Side-chain changes in a minibinder for the glycerol operon regulatory protein

The starting design is a 71-residue minibinder modelled against the glycerol operon regulatory protein of Actinomycetes. Its third strand pairs with a target strand, while side chains from its sheet and helix cover the neighbouring surface. All structures and outcomes here are computed, and none has been checked by experiment.

Target sequence: MSTSVVRAMRILDLLAHADEAMTLTEIAEKLDIPKSTAFGILRDMVNESFVSLPKPATYTIGLKAFEVGSAHLRRVGVTGIVTPELSRLTRALGVTSHYAILDRTDAVYLCKQDPPGLGIRLASSVGARLPSHLTAVGKACLAWLAEERLPEHIELTAPDDTGMANPLQQLTAELTEIRQRGFAADNGQITPGVTCVAAPVFNPAGCQGAVGVSYLRDTAVDFDTLVTQVREAAGRTSALLGGAPA

Starting binder sequence: SGPEYDDVRARKYRRGPYTIIYEFRYLFRRGGRRYDHLFVIEVDLKRLSDEERRILQRFLDEIEREFGIRI

In silico complex, binder last:
Amino acid sequence: MSTSVVRAMRILDLLAHADEAMTLTEIAEKLDIPKSTAFGILRDMVNESFVSLPKPATYTIGLKAFEVGSAHLRRVGVTGIVTPELSRLTRALGVTSHYAILDRTDAVYLCKQDPPGLGIRLASSVGARLPSHLTAVGKACLAWLAEERLPEHIELTAPDDTGMANPLQQLTAELTEIRQRGFAADNGQITPGVTCVAAPVFNPAGCQGAVGVSYLRDTAVDFDTLVTQVREAAGRTSALLGGAPA
Amino acid sequence: SGPEYDDVRARKYRRGPYTIIYEFRYLFRRGGRRYDHLFVIEVDLKRLSDEERRILQRFLDEIEREFGIRI
Repeated sequence: MSTSVVRAMRILDLLAHADEAMTLTEIAEKLDIPKSTAFGILRDMVNESFVSLPKPATYTIGLKAFEVGSAHLRRVGVTGIVTPELSRLTRALGVTSHYAILDRTDAVYLCKQDPPGLGIRLASSVGARLPSHLTAVGKACLAWLAEERLPEHIELTAPDDTGMANPLQQLTAELTEIRQRGFAADNGQITPGVTCVAAPVFNPAGCQGAVGVSYLRDTAVDFDTLVTQVREAAGRTSALLGGAPA
Repeated sequence: SGPEYDDVRARKYRRGPYTIIYEFRYLFRRGGRRYDHLFVIEVDLKRLSDEERRILQRFLDEIEREFGIRI
């Protein structure tokens, strides 16, 4: 049972993840609602510029959605501080770098830098959400939370954490190691064959985000140098924000 | 490797004469949530080294195996 407001939110989410403009029929089918219902909602969203209609009966995300989303980035204020560090990191290592924050159960990617002039580059979207407990950036943030707070930021199910009698205990052990060594890694936990490495960023209130890099697993990198560079970039960002590890 | 990926779509196309785009879109469930993830690799044929070509091929082979697809 969904209201028109809920359905409009789902349409925005659907269009944000679509490869191409979607037809009315595709949207109605994906949302399991009548086409006439979807048409009325989409018309209102087009009139408000949250959805665009570049061709008859094909819909894409509209410019108003960008304008609204940009307001959030301006409020957090961290982008101007972290972006130069991401640029330095990407230039030094030749890999994609990014900054993400912890929001409830997700890592939310706010900034990225792609390496220019390389033969292969990984492209990711600002605003992407991924599970906090399976991403290097998410785990870097989780490692500095008090253990009793972890359930607020993760959702574990037996199928997703296969073979383990106590998935939270396993995650807690991993987070303890992350805290001790100063960085987190995810080796194919989200995308097979992709490695990510991240280090936490602190402000005076604690760990609010993480700096990370992503690369194809077999990329020729000096791992110790990469970890050092990622940790140093996170440390410089933290210093500029007035934070330090507790 | 496993059946934890749903609705996997892969596309390979050119953007101009020297750029190849690989797009992978898939749904998966983790921690009781459903995620819709788009992963993109951009390849610049004018700059692609032999080593990078081999790394890319190994990655594509792994993706095909793990997702059960052909690209």

Binder residues Val40, Glu42 and Asp44 make backbone hydrogen bonds with target Ala123, Arg121 and Gly119. The binder's Phe28 and Tyr35 lie against target Leu130 and Pro131, and its helix runs past target Pro192 and Leu216. Each mutant is compared with the parent sequence, meaning the best design up to that point.

What does Arg29Lys do in the binder's second strand? It is predicted to be harmless. Neither side chain keeps a steady contact with the target, and the positive charge is conserved. As with any change that makes no clear difference, the parent sequence stays as it is.

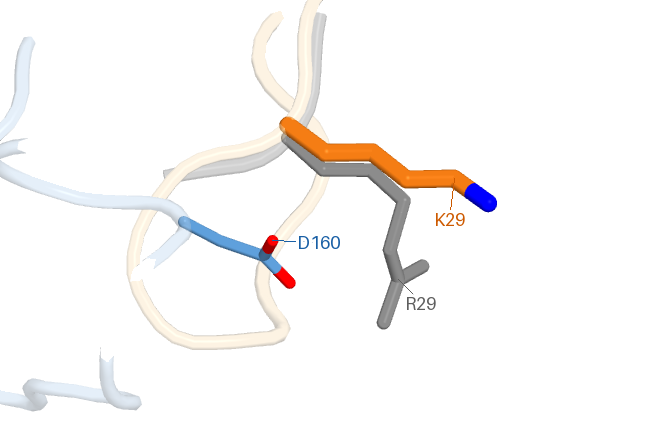
Arg29Lys, with the old side chain in gray, the new one in orange and target Asp160 in blue. These views use one predicted model apiece and draw its polar contacts as dashes; the description keeps to bonds found in a majority of the models.

How does Ile55Val fare in the binder's helix? This change is predicted to be helpful. Isoleucine rests against target Leu216 and Asp218, and valine keeps both contacts while adding Thr219. Being one carbon smaller, it may let the helix settle closer to this target loop. Val55 joins the parent sequence.

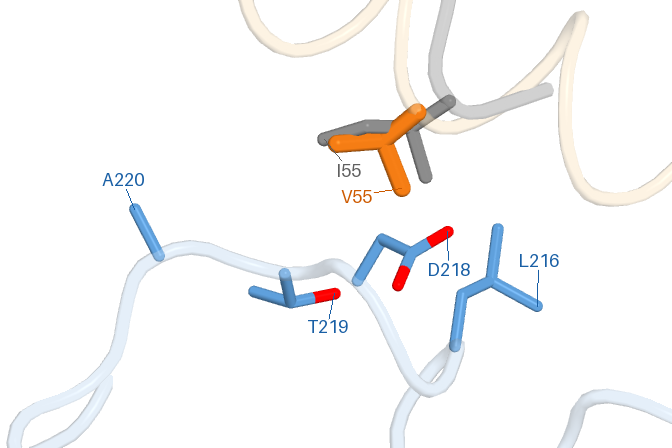
Ile55Val beside target Leu216, Asp218, Thr219 and Ala220.

What follows from Glu62Gln, further along the helix? The result is a predicted loss. Glutamate forms a salt bridge with target Arg217, whereas glutamine offers it a neutral hydrogen bond and leans on target Pro192. Since the two side chains are similar in size, the missing charge is the likely cause. Glu62 stays.

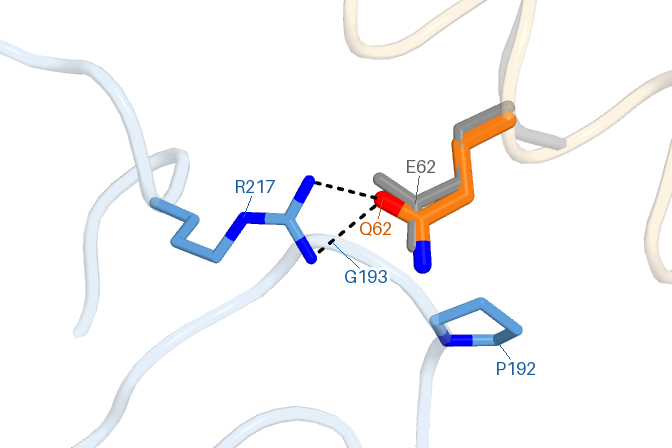
Glu62Gln with target Pro192, Gly193 and Arg217.

Does Arg47Lys matter in the loop before the binder's helix? The prediction is essentially unchanged. Arginine lies against target Gly117, and lysine reaches Leu118 as well, but the extra contact brings no clear advantage.

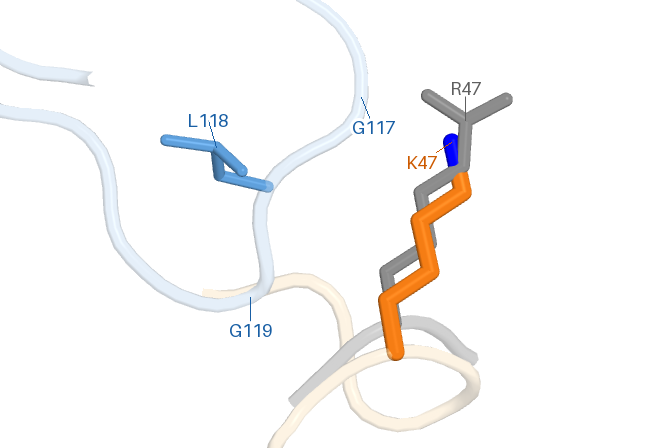
Arg47Lys next to target Gly117, Leu118 and Gly119.

What about Leu48Ile at the next position? It is predicted to be harmless. Both isomers sit against target Gly119 and Ile120, so this contact seems indifferent to where the side chain branches.

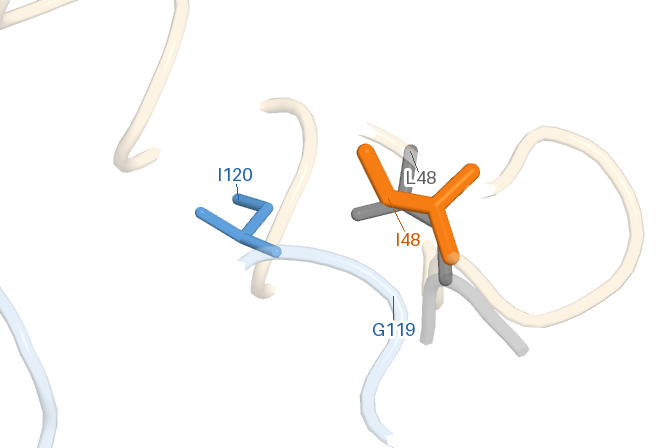
Leu48Ile with target Gly119 and Ile120.

How does the same swap, Leu56Ile, play out in the helix? Neither gain nor loss is predicted. Leucine only grazes target Ile120 and Leu216, while isoleucine settles against target Leu118, and binder Glu62 picks up a contact with target Pro192. The two arrangements appear to serve equally well.

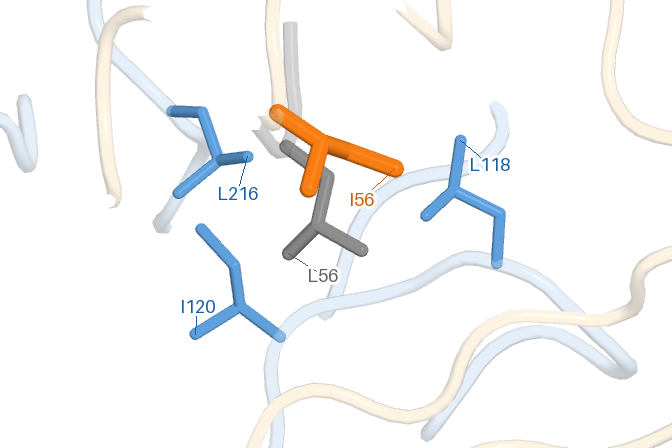
Leu56Ile among target Leu118, Ile120 and Leu216.

What is the effect of Asp36Asn in the binder's third strand? The change is predicted to be neutral. Aspartate has no lasting target contact and asparagine merely brushes target His17, so removing this charge breaks no pairing across the interface.

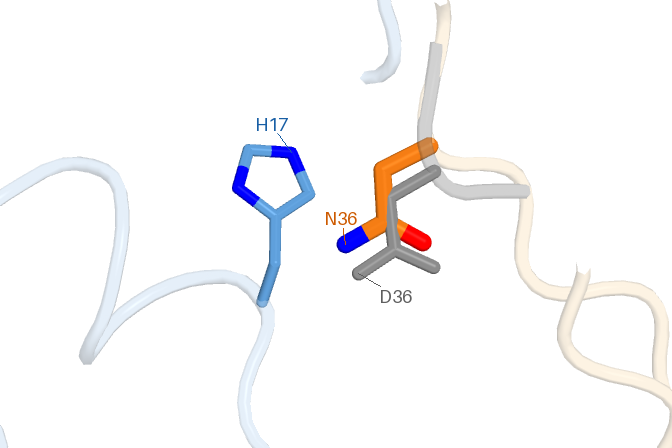
Asp36Asn and target His17.

What happens when Glu51Trp puts a large ring on the helix? It is predicted to be harmless. Tryptophan turns a glancing touch on target Ala220 into a firmer contact. Elsewhere, binder Pro3 and Tyr5 gain contacts with target Ile190, while binder Tyr26 loses its hydrogen bonds to target Ile190 and Thr191. These shifts may offset one another.

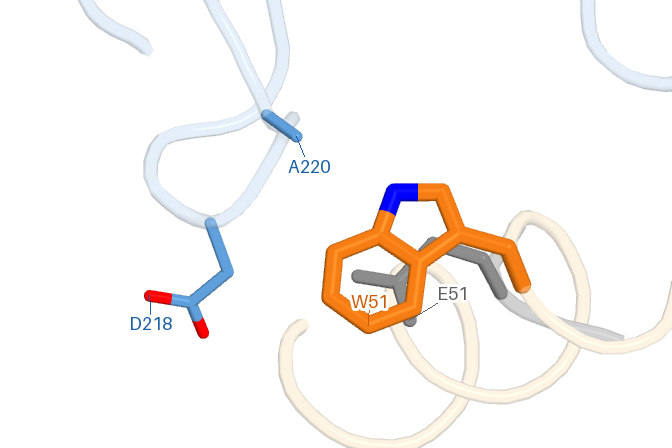
Glu51Trp near target Asp218 and Ala220.

How does the helix respond to Phe59Asn? The mutant shows a large predicted loss. Phenylalanine covers target Gly193 and Leu216. Asparagine still touches Leu216 and hydrogen bonds to the backbone of target Arg217, but binder Ile41, Val55 and Arg58 lose their packing against target Leu122, Leu216 and Asp218, respectively. The ring probably supports a wider hydrophobic patch that a small polar group cannot hold together. Phe59 is retained.

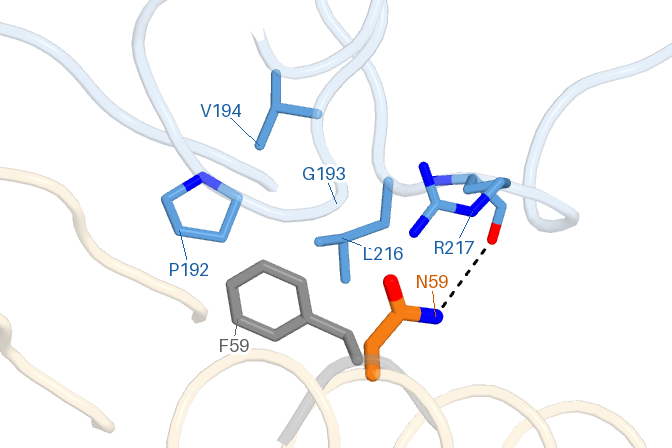
Phe59Asn with target Pro192, Gly193, Val194, Leu216 and Arg217.

And how does the third strand respond to Phe39Asp? This change is predicted to be harmless. Phenylalanine contacts target Leu122, Thr191 and Val194. Aspartate keeps Leu122, gives up Val194 and hydrogen bonds to Thr191, which loses its bond to binder Tyr26. The threonine hydroxyl may make a polar neighbour acceptable, although the contacts do not fully explain why so drastic a swap is tolerated.

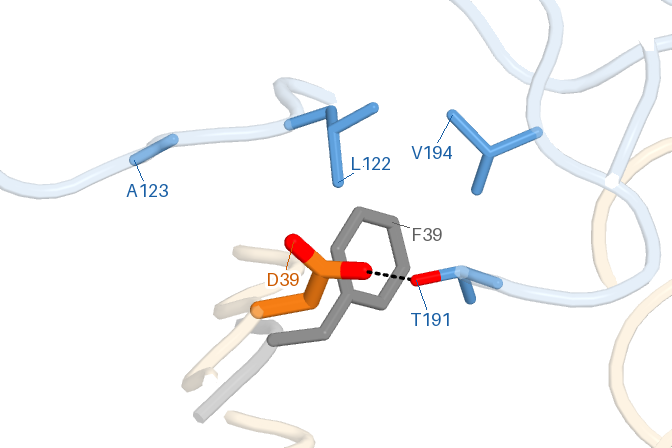
Phe39Asp facing target Leu122, Ala123, Thr191 and Val194.

What does Arg30Val do in the second strand? It brings a predicted gain. In the parent sequence arginine touches target Leu134, whereas valine fits against both Leu134 and Pro131. A compact hydrophobic residue that favors strands plausibly suits this nonpolar patch better than a long charged one. Binder Tyr5 also takes over from Tyr26 in bonding to the backbone of target Ile190, but that happens in Phe39Asp too, without benefit. Val30 is carried forward alongside Val55.

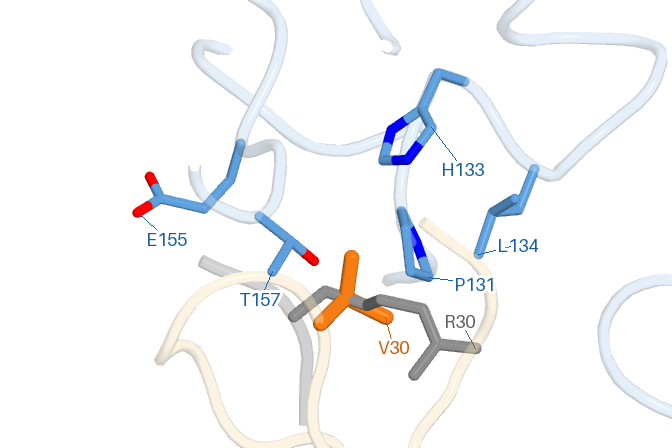
Arg30Val with target Pro131, His133, Leu134, Glu155 and Thr157.

Does removing a hydroxyl through Tyr26Phe make a difference? None of note is predicted. In this parent sequence the tyrosine simply rests on target Thr191, and phenylalanine does the same. Binder His37 gains a hydrogen bond to that threonine.

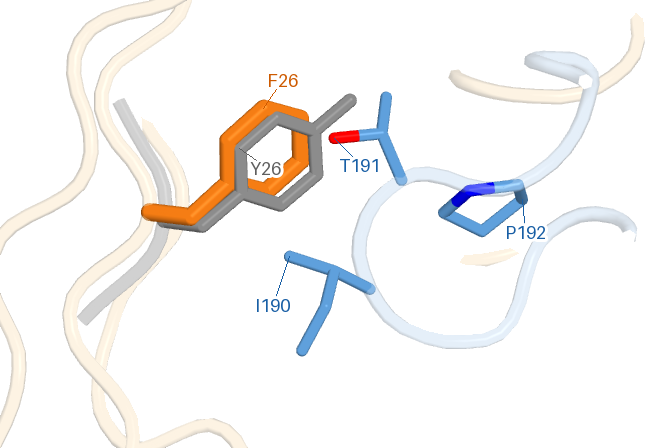
Tyr26Phe beside target Ile190, Thr191 and Pro192.

What if Tyr26Glu replaces the ring altogether? This too is predicted to be harmless. Glutamate keeps the contact with target Thr191 and adds a hydrogen bond to it, perhaps making up for packing lost by binder Phe39, Val40 and Ile41. The position does not appear to need an aromatic residue.

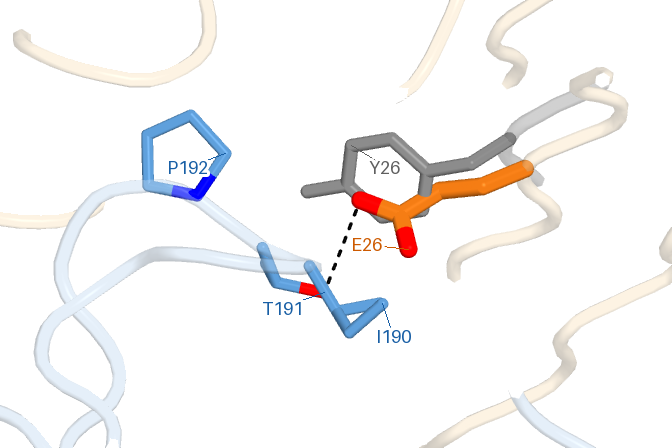
Tyr26Glu beside target Ile190, Thr191 and Pro192.

How does Gly2Lys fare near the binder's amino terminus? The predicted effect is negligible. Glycine skims target Leu134 and lysine skims target Thr157, so neither is much engaged, though binder Pro3 comes to rest on Leu134.

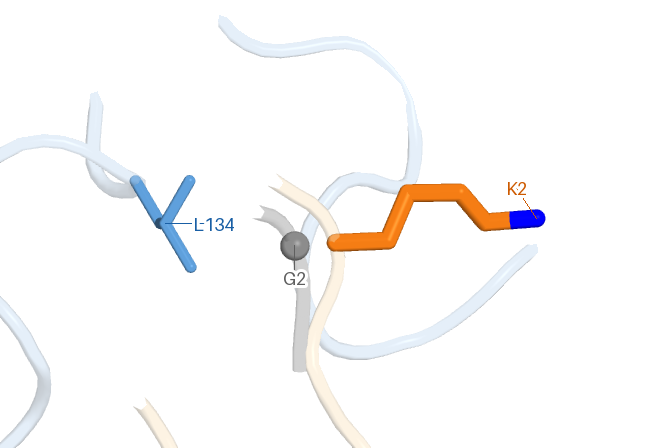
Gly2Lys and target Leu134.

What comes of Leu48Met in the binder's loop? It is predicted to be neutral. Methionine covers target Gly119 and Ile120 as leucine and isoleucine do, suggesting that several hydrophobic shapes fit. Binder Glu52 loses a hydrogen bond to the target backbone at Gly119, while binder Arg25 gains one at His17.

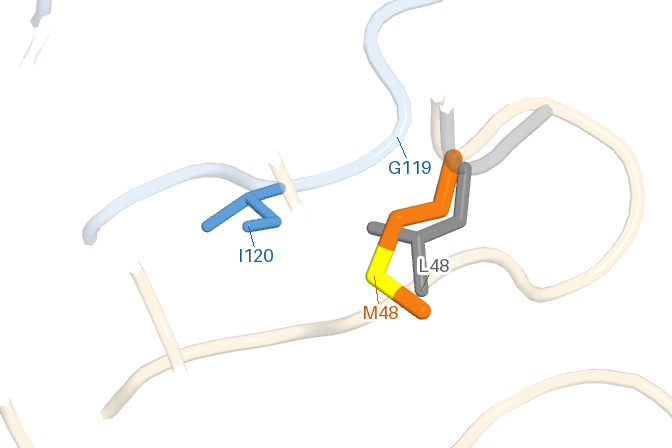
Leu48Met with target Gly119 and Ile120.

Does Glu66Trp alter things late in the helix? The mutant is predicted to be about level with the parent sequence. Glutamate hardly reaches target Pro192, while tryptophan lies against it. Aromatic rings often pair well with proline, but other binder residues already contact this one, which may leave little to gain.

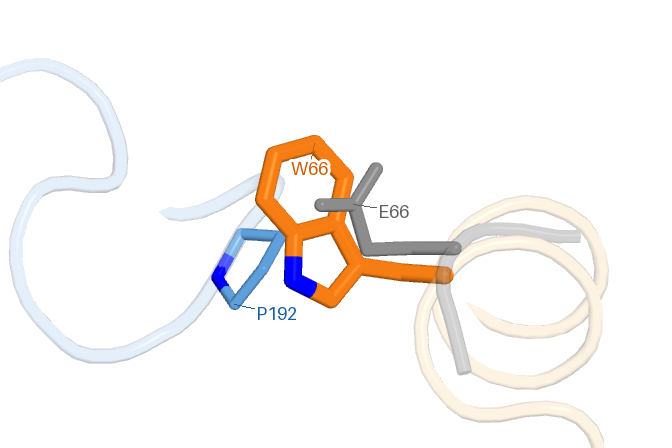
Glu66Trp next to target Pro192.

What does Ile63Lys do one turn earlier? It is predicted to be harmful. Both side chains contact target Pro192, and lysine adds a hydrogen bond to its backbone. However, binder Ile41 loses touch with target Leu216, and binder Glu62 comes close to the like-charged target Asp218. One hydrogen bond probably cannot repay the cost of placing a charge at a nonpolar contact. Ile63 stays.

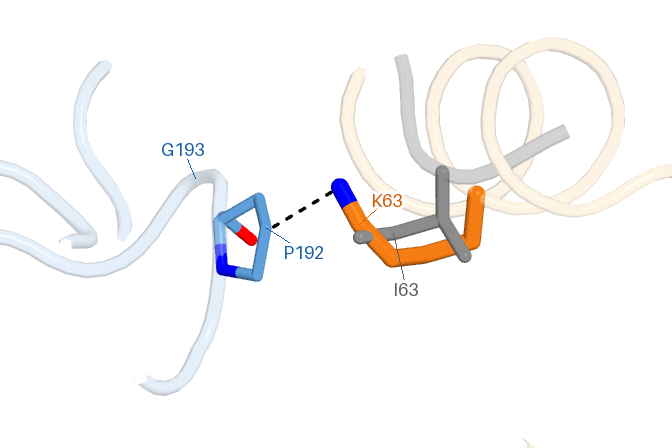
Ile63Lys with target Pro192 and Gly193.

How does the binder's loop take Arg47Val? The change is predicted to be harmless. Arginine here spans target Gly117 and Leu118, and valine keeps only Leu118. Together with the lysine mutant, this suggests that neither length nor charge is essential at this position.

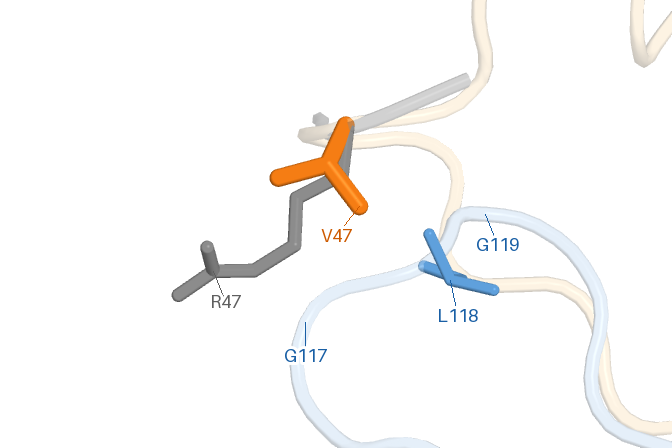
Arg47Val next to target Gly117, Leu118 and Gly119.

The best design of the series carries Ile55Val and Arg30Val. It shows a large predicted gain over the starting design, and its interface is modelled with confidence.

Final binder sequence: SGPEYDDVRARKYRRGPYTIIYEFRYLFRVGGRRYDHLFVIEVDLKRLSDEERRVLQRFLDEIEREFGIRI

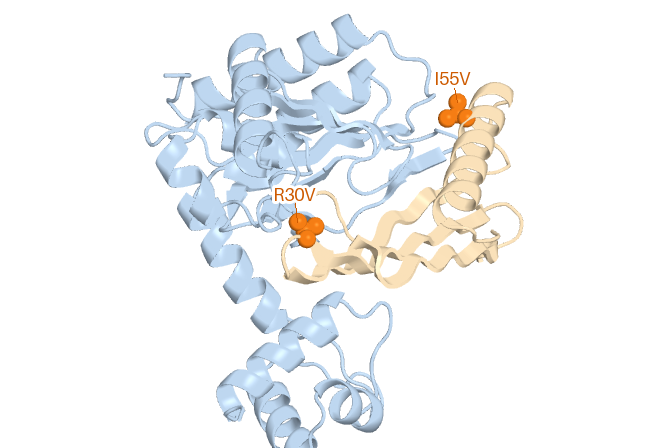
The final complex, with the target in pale blue, the binder in pale orange and the changed side chains, Val30 and Val55, as orange spheres.

Against this target, the predictions favor a binder that pairs a strand with the backbone from target Gly119 to Ala123 and surrounds it with well-fitted nonpolar side chains. They favor a compact valine at binder position 30, against target Pro131 and Leu134, and another at 55, against target Leu216, Asp218 and Thr219. The helix also does best with phenylalanine at 59 over target Gly193 and Leu216, a hydrophobic residue at 63 on target Pro192, and a negative charge at 62 for target Arg217. Binder Phe28 and Tyr35 cover target Leu130 and Pro131, though no mutant tests their importance.

Binder positions 2, 26, 29, 36, 39, 47, 48, 51, 56 and 66 accept the changes tried, and extra bulk at 51 or 66 earns no predicted gain. The changes to avoid are a small polar residue at 59, a positive charge at 63 and removal of the charge at 62. Each is predicted to weaken binding even though the new side chain makes a hydrogen bond to the target.